# Side-chain changes in a minibinder against an HD-GYP domain protein

The target was an HD-GYP domain-containing protein from unclassified *Oleiphilus*.

Target sequence, possibly a single domain: MALTSKVLGEAYGLDRHDVKILYKAAPLHDIGKIAIPDHILNKPGKLTPEEWETMKTHAQIGHDILASSELEVLRAGAVVSVGHHENWDGSGYPKGIAGENIPIFARIAALADVFDALINKRSYKHAWDIEDVRKFFVEMNGVKFQPELVDLLFENEAKLLEIQRAYPD

Starting minibinder: SDDDEAEEERRIRELRRELRARMRAVKRAAGSMSPAAVIRALIAIVLNLLRRLLQGDDPSVMKAVTEFKRELRETWREIEAQ

Predicted starting complex, target first:
Amino acid sequence: MALTSKVLGEAYGLDRHDVKILYKAAPLHDIGKIAIPDHILNKPGKLTPEEWETMKTHAQIGHDILASSELEVLRAGAVVSVGHHENWDGSGYPKGIAGENIPIFARIAALADVFDALINKRSYKHAWDIEDVRKFFVEMNGVKFQPELVDLLFENEAKLLEIQRAYPD
Amino acid sequence: SDDDEAEEERRIRELRRELRARMRAVKRAAGSMSPAAVIRALIAIVLNLLRRLLQGDDPSVMKAVTEFKRELRETWREIEAQ
């Protein structure tokens, strides 16, 4: 996720300082999961509406943990934490903000997080075939993700796949 | 360079060792602390170590961030079970 966010940030045209901050901040996006009970966090099936409301709180909790710091990278982590589940069309959480009202770090990190999750195998899920990953990003273009960032994902796909093979975790 | 990589790995190992030691100290003290105080202590430890860990840019640093988050969650879970 961190390296994927870095590649997309560079391609998007973030300056060198911002790319370094994004690279370091992106892995902090889910720190709020400390507060999510294991039976919800690791549930193999669909969450109940109540469980889903509990799961969604990790975004704000992660923000609240990190935002108290004066350090730029930790404050950027707070931005990514609270924003990485917002959707480009405004259908996301916790605030339902849309478009460019979502901070650019959060927009990039959200895409990188989903891309890495889909192409990496996990203990309870198999990795998606690259064609299914492409189809998903085509379907979610302008819905979950900023169209320009989806274009950059596809333009840099080969580089991103090499990163995932080199750093599978 | 190879010397820089070896130094970074040593730094990461030292921070990981410090994390575990400080987490154990909070576990030992948890019985005399409120739940809110326990959480604040754990978060303060993790934020301090993350600040120091994230001075480096190497991919091994990012893997270590994942491990630090797991240690935080495991420690909290163990304290809740007490």
């Amino acid at each position: 996720m961190a390296l994927t966010s870095k590649v997309l940030g560079e391609a998007y045209g973030l300056d060198r300082h911002d790319v370094k901050i994004l690279y370091k901040a992106a892995p902090l996006h889910d720190i709020g999961k400390i507060a999510i009970p294991d039976h919800i966090l690791n549930k193999p099936g669909k969450l109940t509406p109540e469980e889903w409301e509990t799961m969604k709180t990790h975004a704000q909790i992660g923000h609240d943990i990190l935002a108290s710091s004066e350090l730029e990278v930790l404050r950027a982590g707070a931005v990514v934490s609270v924003g990485h589940h917002e959707n480009w069309d405004g259908s996301g959480y916790p605030k339902g903000i849309a478009g460019e009202n979502i901070p650019i770090f959060a927009r990039i990190a959200a895409l990188a997080d989903v891309f890495d999750a889909l192409i990496n195998k996990r203990s309870y899920k198999h990795a998606w075939d690259i064609e299914d990953v492409r189809k998903f990003f085509v379907e979610m273009n302008g819905v979950k993700f900023q169209p320009e960032l989806v274009d950059l994902l596809f333009e840099n796909e080969a580089k991103l796949l090499e990163i995932q093979r080199a750093y599978p975790d | 360079s190879d010397d820089d990589e070896a130094e970074e790995e040593r730094r990461i190992r030292e921070l990981r060792r410090e994390l575990r030691a400080r987490m154990r100290a909070v576990k030992r003290a948890a019985g005399s602390m409120s739940p809110a105080a326990v959480i604040r202590a754990l978060i303060a430890i993790v934020l301090n170590l993350l600040r120091r860990l994230l001075q480096g840019d190497d991919p091994s640093v990012m893997k270590a961030v994942t491990e630090f988050k797991r240690e935080l969650r495991e420690t909290w879970r163990e304290i809740e079970a007490q």

All structures were modelled rather than measured, so every effect on binding drawn from them is a prediction.

## Trial 1: V46L

V46L, in the binder's second helix, was expected to help. The starting design could not be placed reliably on the target, whereas the variant settled with L46 against target I31. Leucine is one carbon longer than valine and probably reached this hydrophobic residue more easily. The variant became the current lead.

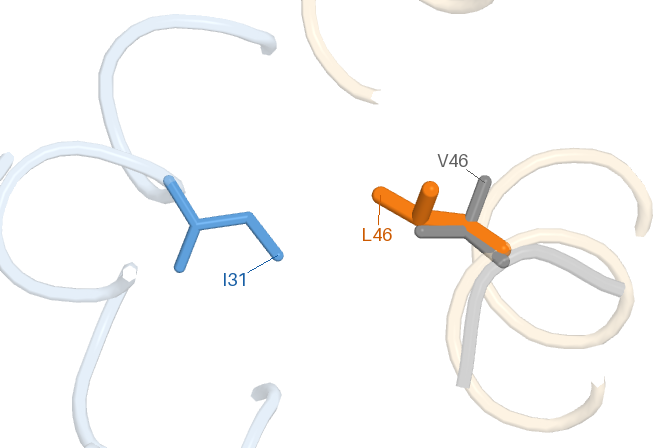
V46L beside target I31, with the old side chain in gray, the new one in orange and the target residue in blue. In every panel, a dashed line is a polar contact in that particular model; some don't hold up in repeat predictions, and the text doesn't count them.

## Trial 2: R51V/P59Y/L72R

With R51V/P59Y/L72R, the design was far less likely to bind, by the model, and was set aside. In the current lead, R51 of helix 2 rested on target L71, loop residue P59 grazed target Y23 and Y167, and L72 of helix 3 lay against target I34. The variant had no dependable placement. A charge beside hydrophobic I34 may have been costly, but no change was isolated.

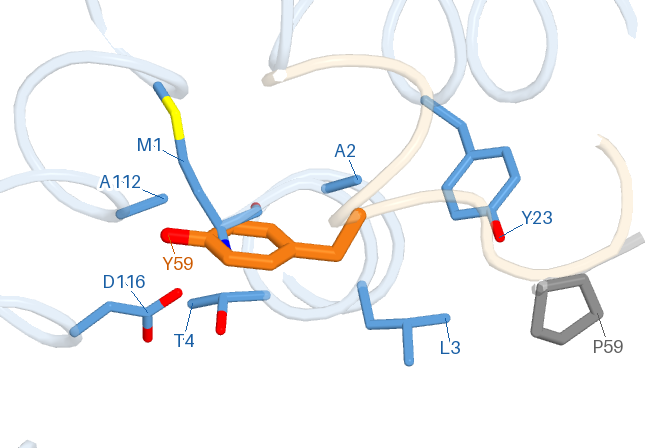
P59Y, overlaid on the earlier design's pose, with target residues including L3 and Y23.

## Trial 3: I39V/P59F/L72M

I39V/P59F/L72M was expected to hurt greatly and was not kept. Binder I39, in helix 2, and L72 had both contacted target I34, while P59 had lightly touched the target. Although all three replacements were hydrophobic, the model found no convincing pose, leaving no contacts to show which was responsible.

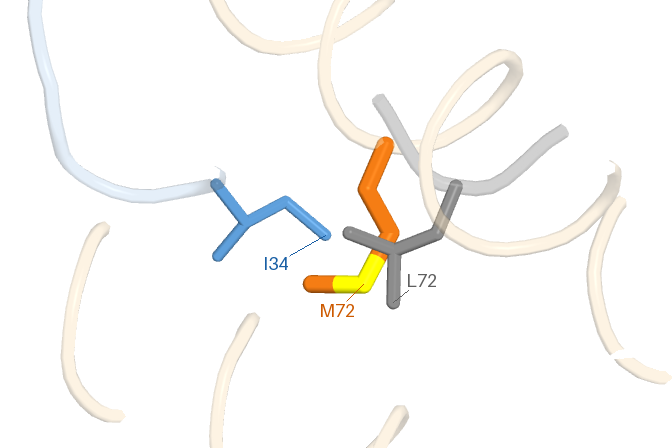
L72M beside target I34.

## Trial 4: L72A/W76R

L72A/W76R, in helix 3, made binding far more likely, by the model. Both old side chains had pressed against target I34. A72 only brushed it, while R76 lay against target A35 and hydrogen-bonded to the backbone of I34, A35 and I36. Arginine offers several donors to exposed carbonyls, which plausibly suited this stretch.

Elsewhere, binder L54, D57 and R73 gained contacts with target L28, K24 and K33, respectively. Binder I39 left target I34, and R73 lost its contact with target L41 and its salt bridge to D38. Both changes were carried forward.

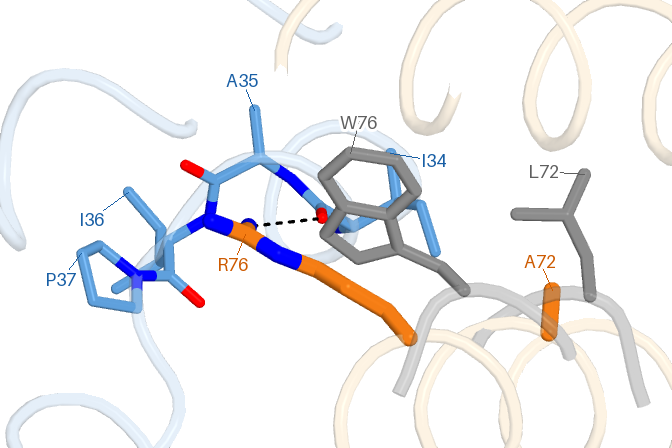
L72A/W76R with target I34, A35, I36 and P37.

## Trial 5: D58S

The loop change D58S was expected to make little difference. Aspartate and serine alike only skimmed target Y23, suggesting a peripheral position. Binder D57 gained a salt bridge to target K20, and binder V65 lost contact with target P27. The current lead retained D58.

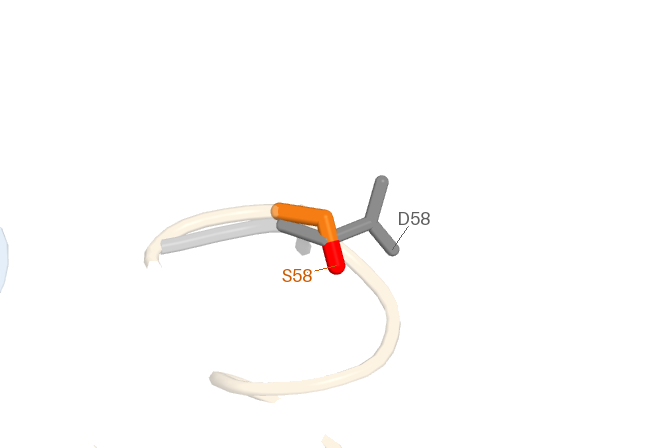
D58S, with no target residue near enough to be drawn.

## Trial 6: R51M/R76T

By the model, R51M/R76T left the design far less likely to bind. Binder R51 had met target L71, and R76 had bonded to the target backbone from I34 to I36. The variant could not be positioned with confidence and was dropped. Threonine was probably too short for those bonds, though R51M may also have contributed.

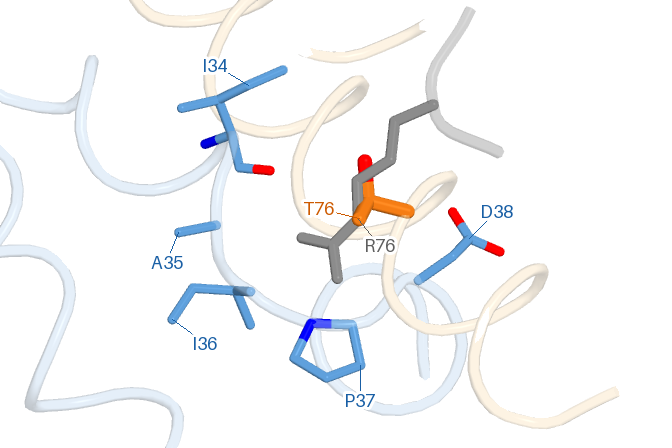
R76T, overlaid on the earlier design's pose, with target I34 through D38.

## Trial 7: L46V/V65F/R73Y

L46V/V65F/R73Y was expected to hurt severely, so the current lead stood. Shortening binder residue 46 left it scarcely touching target I31. In helix 3, F65 added target L28 to the P27 contact that valine had made, and Y73 kept arginine's contacts with target K33 and I34 while bonding to the backbone of D30.

Other contacts shifted both ways, including loss of the bond from binder R76 to target A35. The first trial made L46V a likely contributor, but the two aromatic residues could not be cleared.

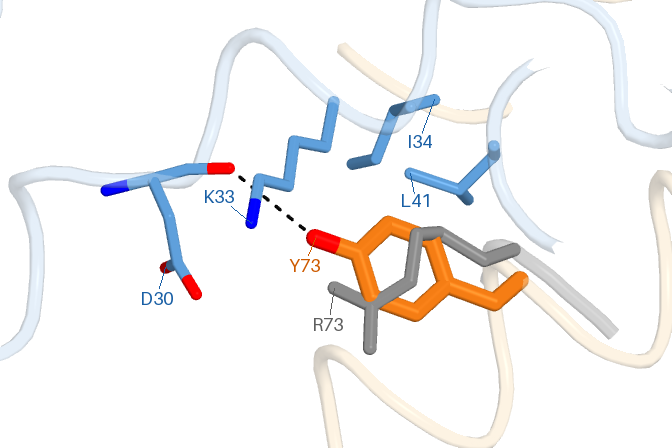
R73Y among target D30, K33, I34 and L41.

## Trial 8: R76V

R76V alone made the design far less likely to bind, by the model, and was rejected. Arginine had hydrogen-bonded to the backbone of target I34, A35 and I36; with valine, no reliable pose remained. Valine has neither the reach nor the side-chain donors, which suggested that these bonds anchored the binder.

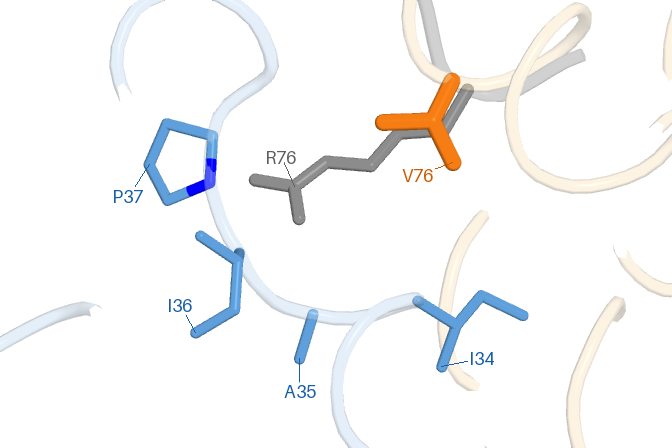
R76V with target I34, A35, I36 and P37.

## Trial 9: A72L

Restoring leucine through A72L was expected to hurt. Either residue made only glancing contact with target I34, so the local contacts did not explain the result. Farther away, binder L50 gained target L28, but L54 lost target K24, D57 its backbone bond to target Y23, and M62 its contact with target A2. The larger side chain may have shifted how the helices sat. A72 stayed.

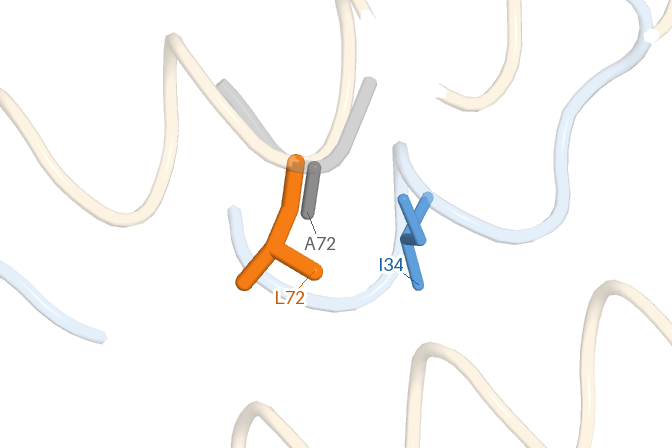
A72L beside target I34.

## Trial 10: D57N

Binding became far less likely, by the model, with the loop change D57N. Binder D57 had formed a backbone hydrogen bond with target Y23 and leaned on K24, whereas the variant had no trustworthy placement. Asparagine is similar in size but neutral, so a negative charge near target K20 and K24 probably mattered. The current lead kept D57.

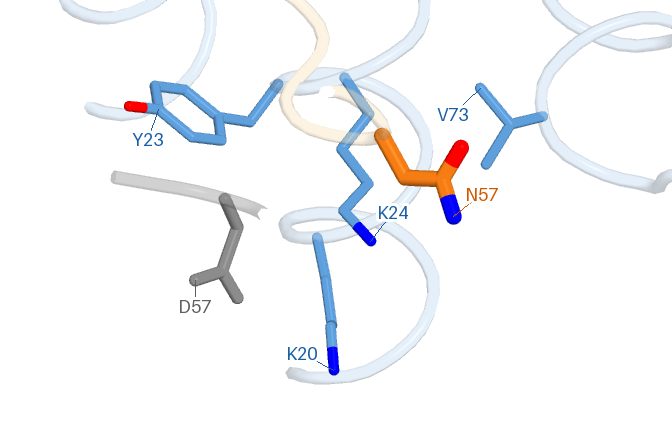
D57N, overlaid on the earlier design's pose, with target K20, Y23, K24 and V73.

## Trial 11: K69W/R73D

K69W/R73D, in helix 3, was expected to hurt greatly and was discarded. Binder K69 had made a salt bridge with target D30 and a hydrogen bond to the backbone of P27; W69 merely rested on D30. Binder D73 kept arginine's contact with target I34 but lost K33. Binder L54 also left target L28, and R76 lost its bond to target A35. Removing two positive charges and adding a negative one near target D30 may have been unfavorable, but the changes were not tested separately.

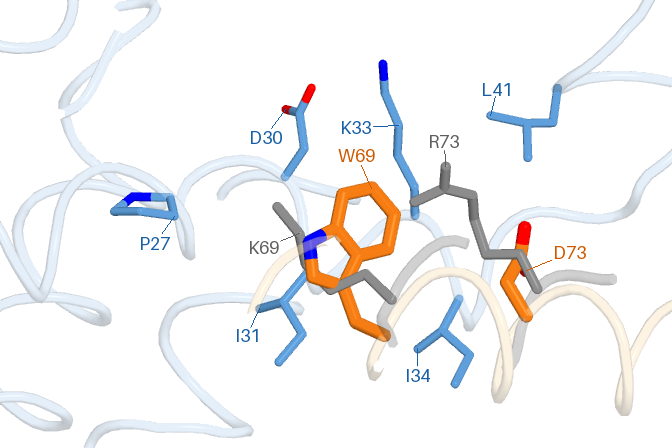
K69W/R73D with target P27, D30, I31, K33, I34 and L41.

## Trial 12: R51E

After R51E, the design was about as likely to bind as before, by the model. Glutamate preserved arginine's contact with target L71, added L74 and hydrogen-bonded to S69. Binder D57 gained a salt bridge to target K20, while P59 left target Y167. Tolerance of a reversed charge suggested that arginine was dispensable here, but the change was not adopted.

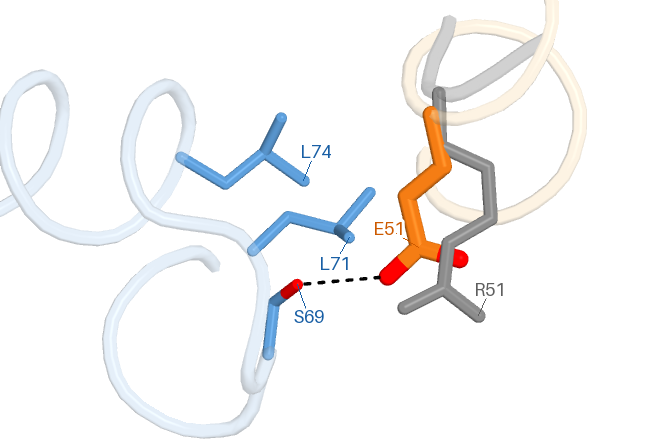
R51E with target S69, L71 and L74.

## Trial 13: E80D

E80D, near the end of helix 3, was expected neither to help nor to hurt. Both acidic side chains hardly reached target D38, so length probably mattered little. Binder R76 lost its bond to target A35 without evident cost. The current lead was unchanged.

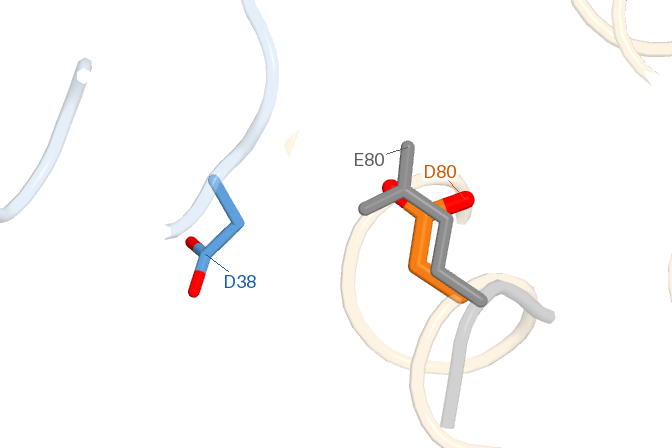
E80D beside target D38.

## Trial 14: M62P/V65A/K69I

M62P/V65A/K69I, all in helix 3, was expected to help. Binder M62 had touched target A2, Y23 and K24, of which proline kept only Y23, and A65 met target P27 as valine had. I69 exchanged lysine's polar bonds with target P27 and D30 for packing against L28 and I31, a hydrophobic surface that plausibly suited isoleucine.

Binder L50 and L54 gained target L28 and V73, respectively, and G56 formed a backbone bond with target K24. Binder R51 left target L71, and D57 lost its bond to target Y23 and its packing against K24. All three changes entered the current lead.

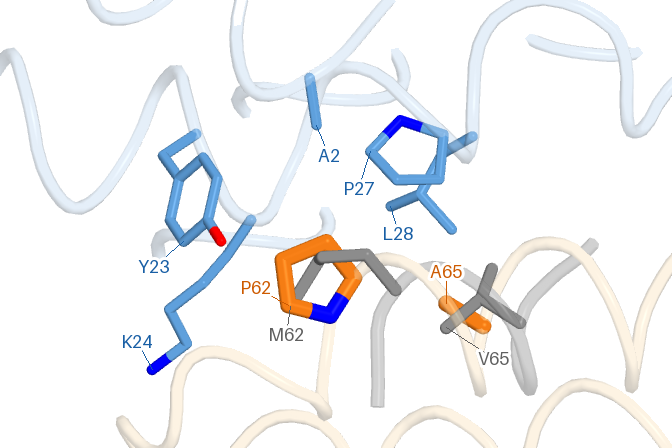
M62P/V65A with target A2, Y23, K24, P27 and L28.

## Trial 15: P62M

The reversion P62M left binding about equally likely, by the model. Methionine reached target A2, K24 and P27 as well as Y23, which proline already touched. Among other shifts, binder R51 regained target L71 and D57 its bond to target Y23, while binder L54 and G56 lost contacts with target K24. The preceding improvement therefore probably came from V65A, K69I or both. P62 was retained.

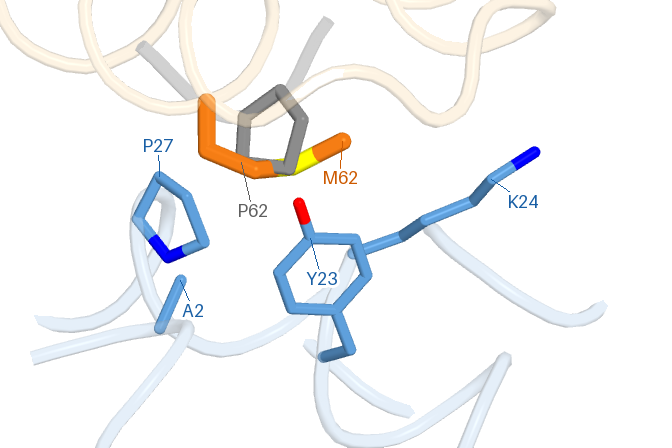
P62M with target A2, Y23, K24 and P27.

## The design carrying V46L/M62P/V65A/K69I/L72A/W76R

The best design overall came from trial 14. By the model, it was far more likely to bind than the start, and its interface was predicted with confidence.

Final sequence: SDDDEAEEERRIRELRRELRARMRAVKRAAGSMSPAAVIRALIAILLNLLRRLLQGDDPSVPKAATEFIREARETRREIEAQ

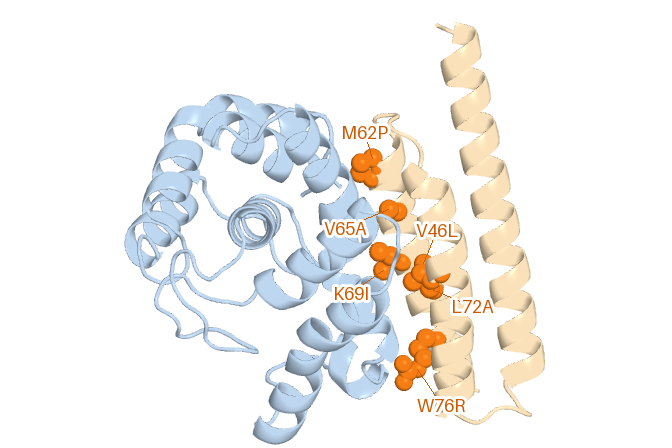
The final complex, with the target in pale blue, the binder in pale orange and side chains that differ from the start as orange spheres.

The predictions favored a hydrophobic center with polar anchors on either side. Binder L46, L50, L54 and I69 covered target L28 and I31, while binder I43 and L47 met target I65. Leucine was preferred to valine at position 46 and alanine to leucine at 72, whereas A65 and I69 were supported only in combination.

On one side, the predictions favored aspartate at binder position 57, which formed salt bridges with target K20 and K24 in the final model. On the other, they favored arginine at 76, bonded to the backbone of target I34. Binder R73 paired with target D30, though it was never changed alone. Positions 51, 58, 62 and 80 tolerated the single changes tried, and extra contacts there brought no predicted gain. The changes to avoid, by the model, were shortening L46, enlarging A72, neutralizing D57 and replacing R76 with a short side chain.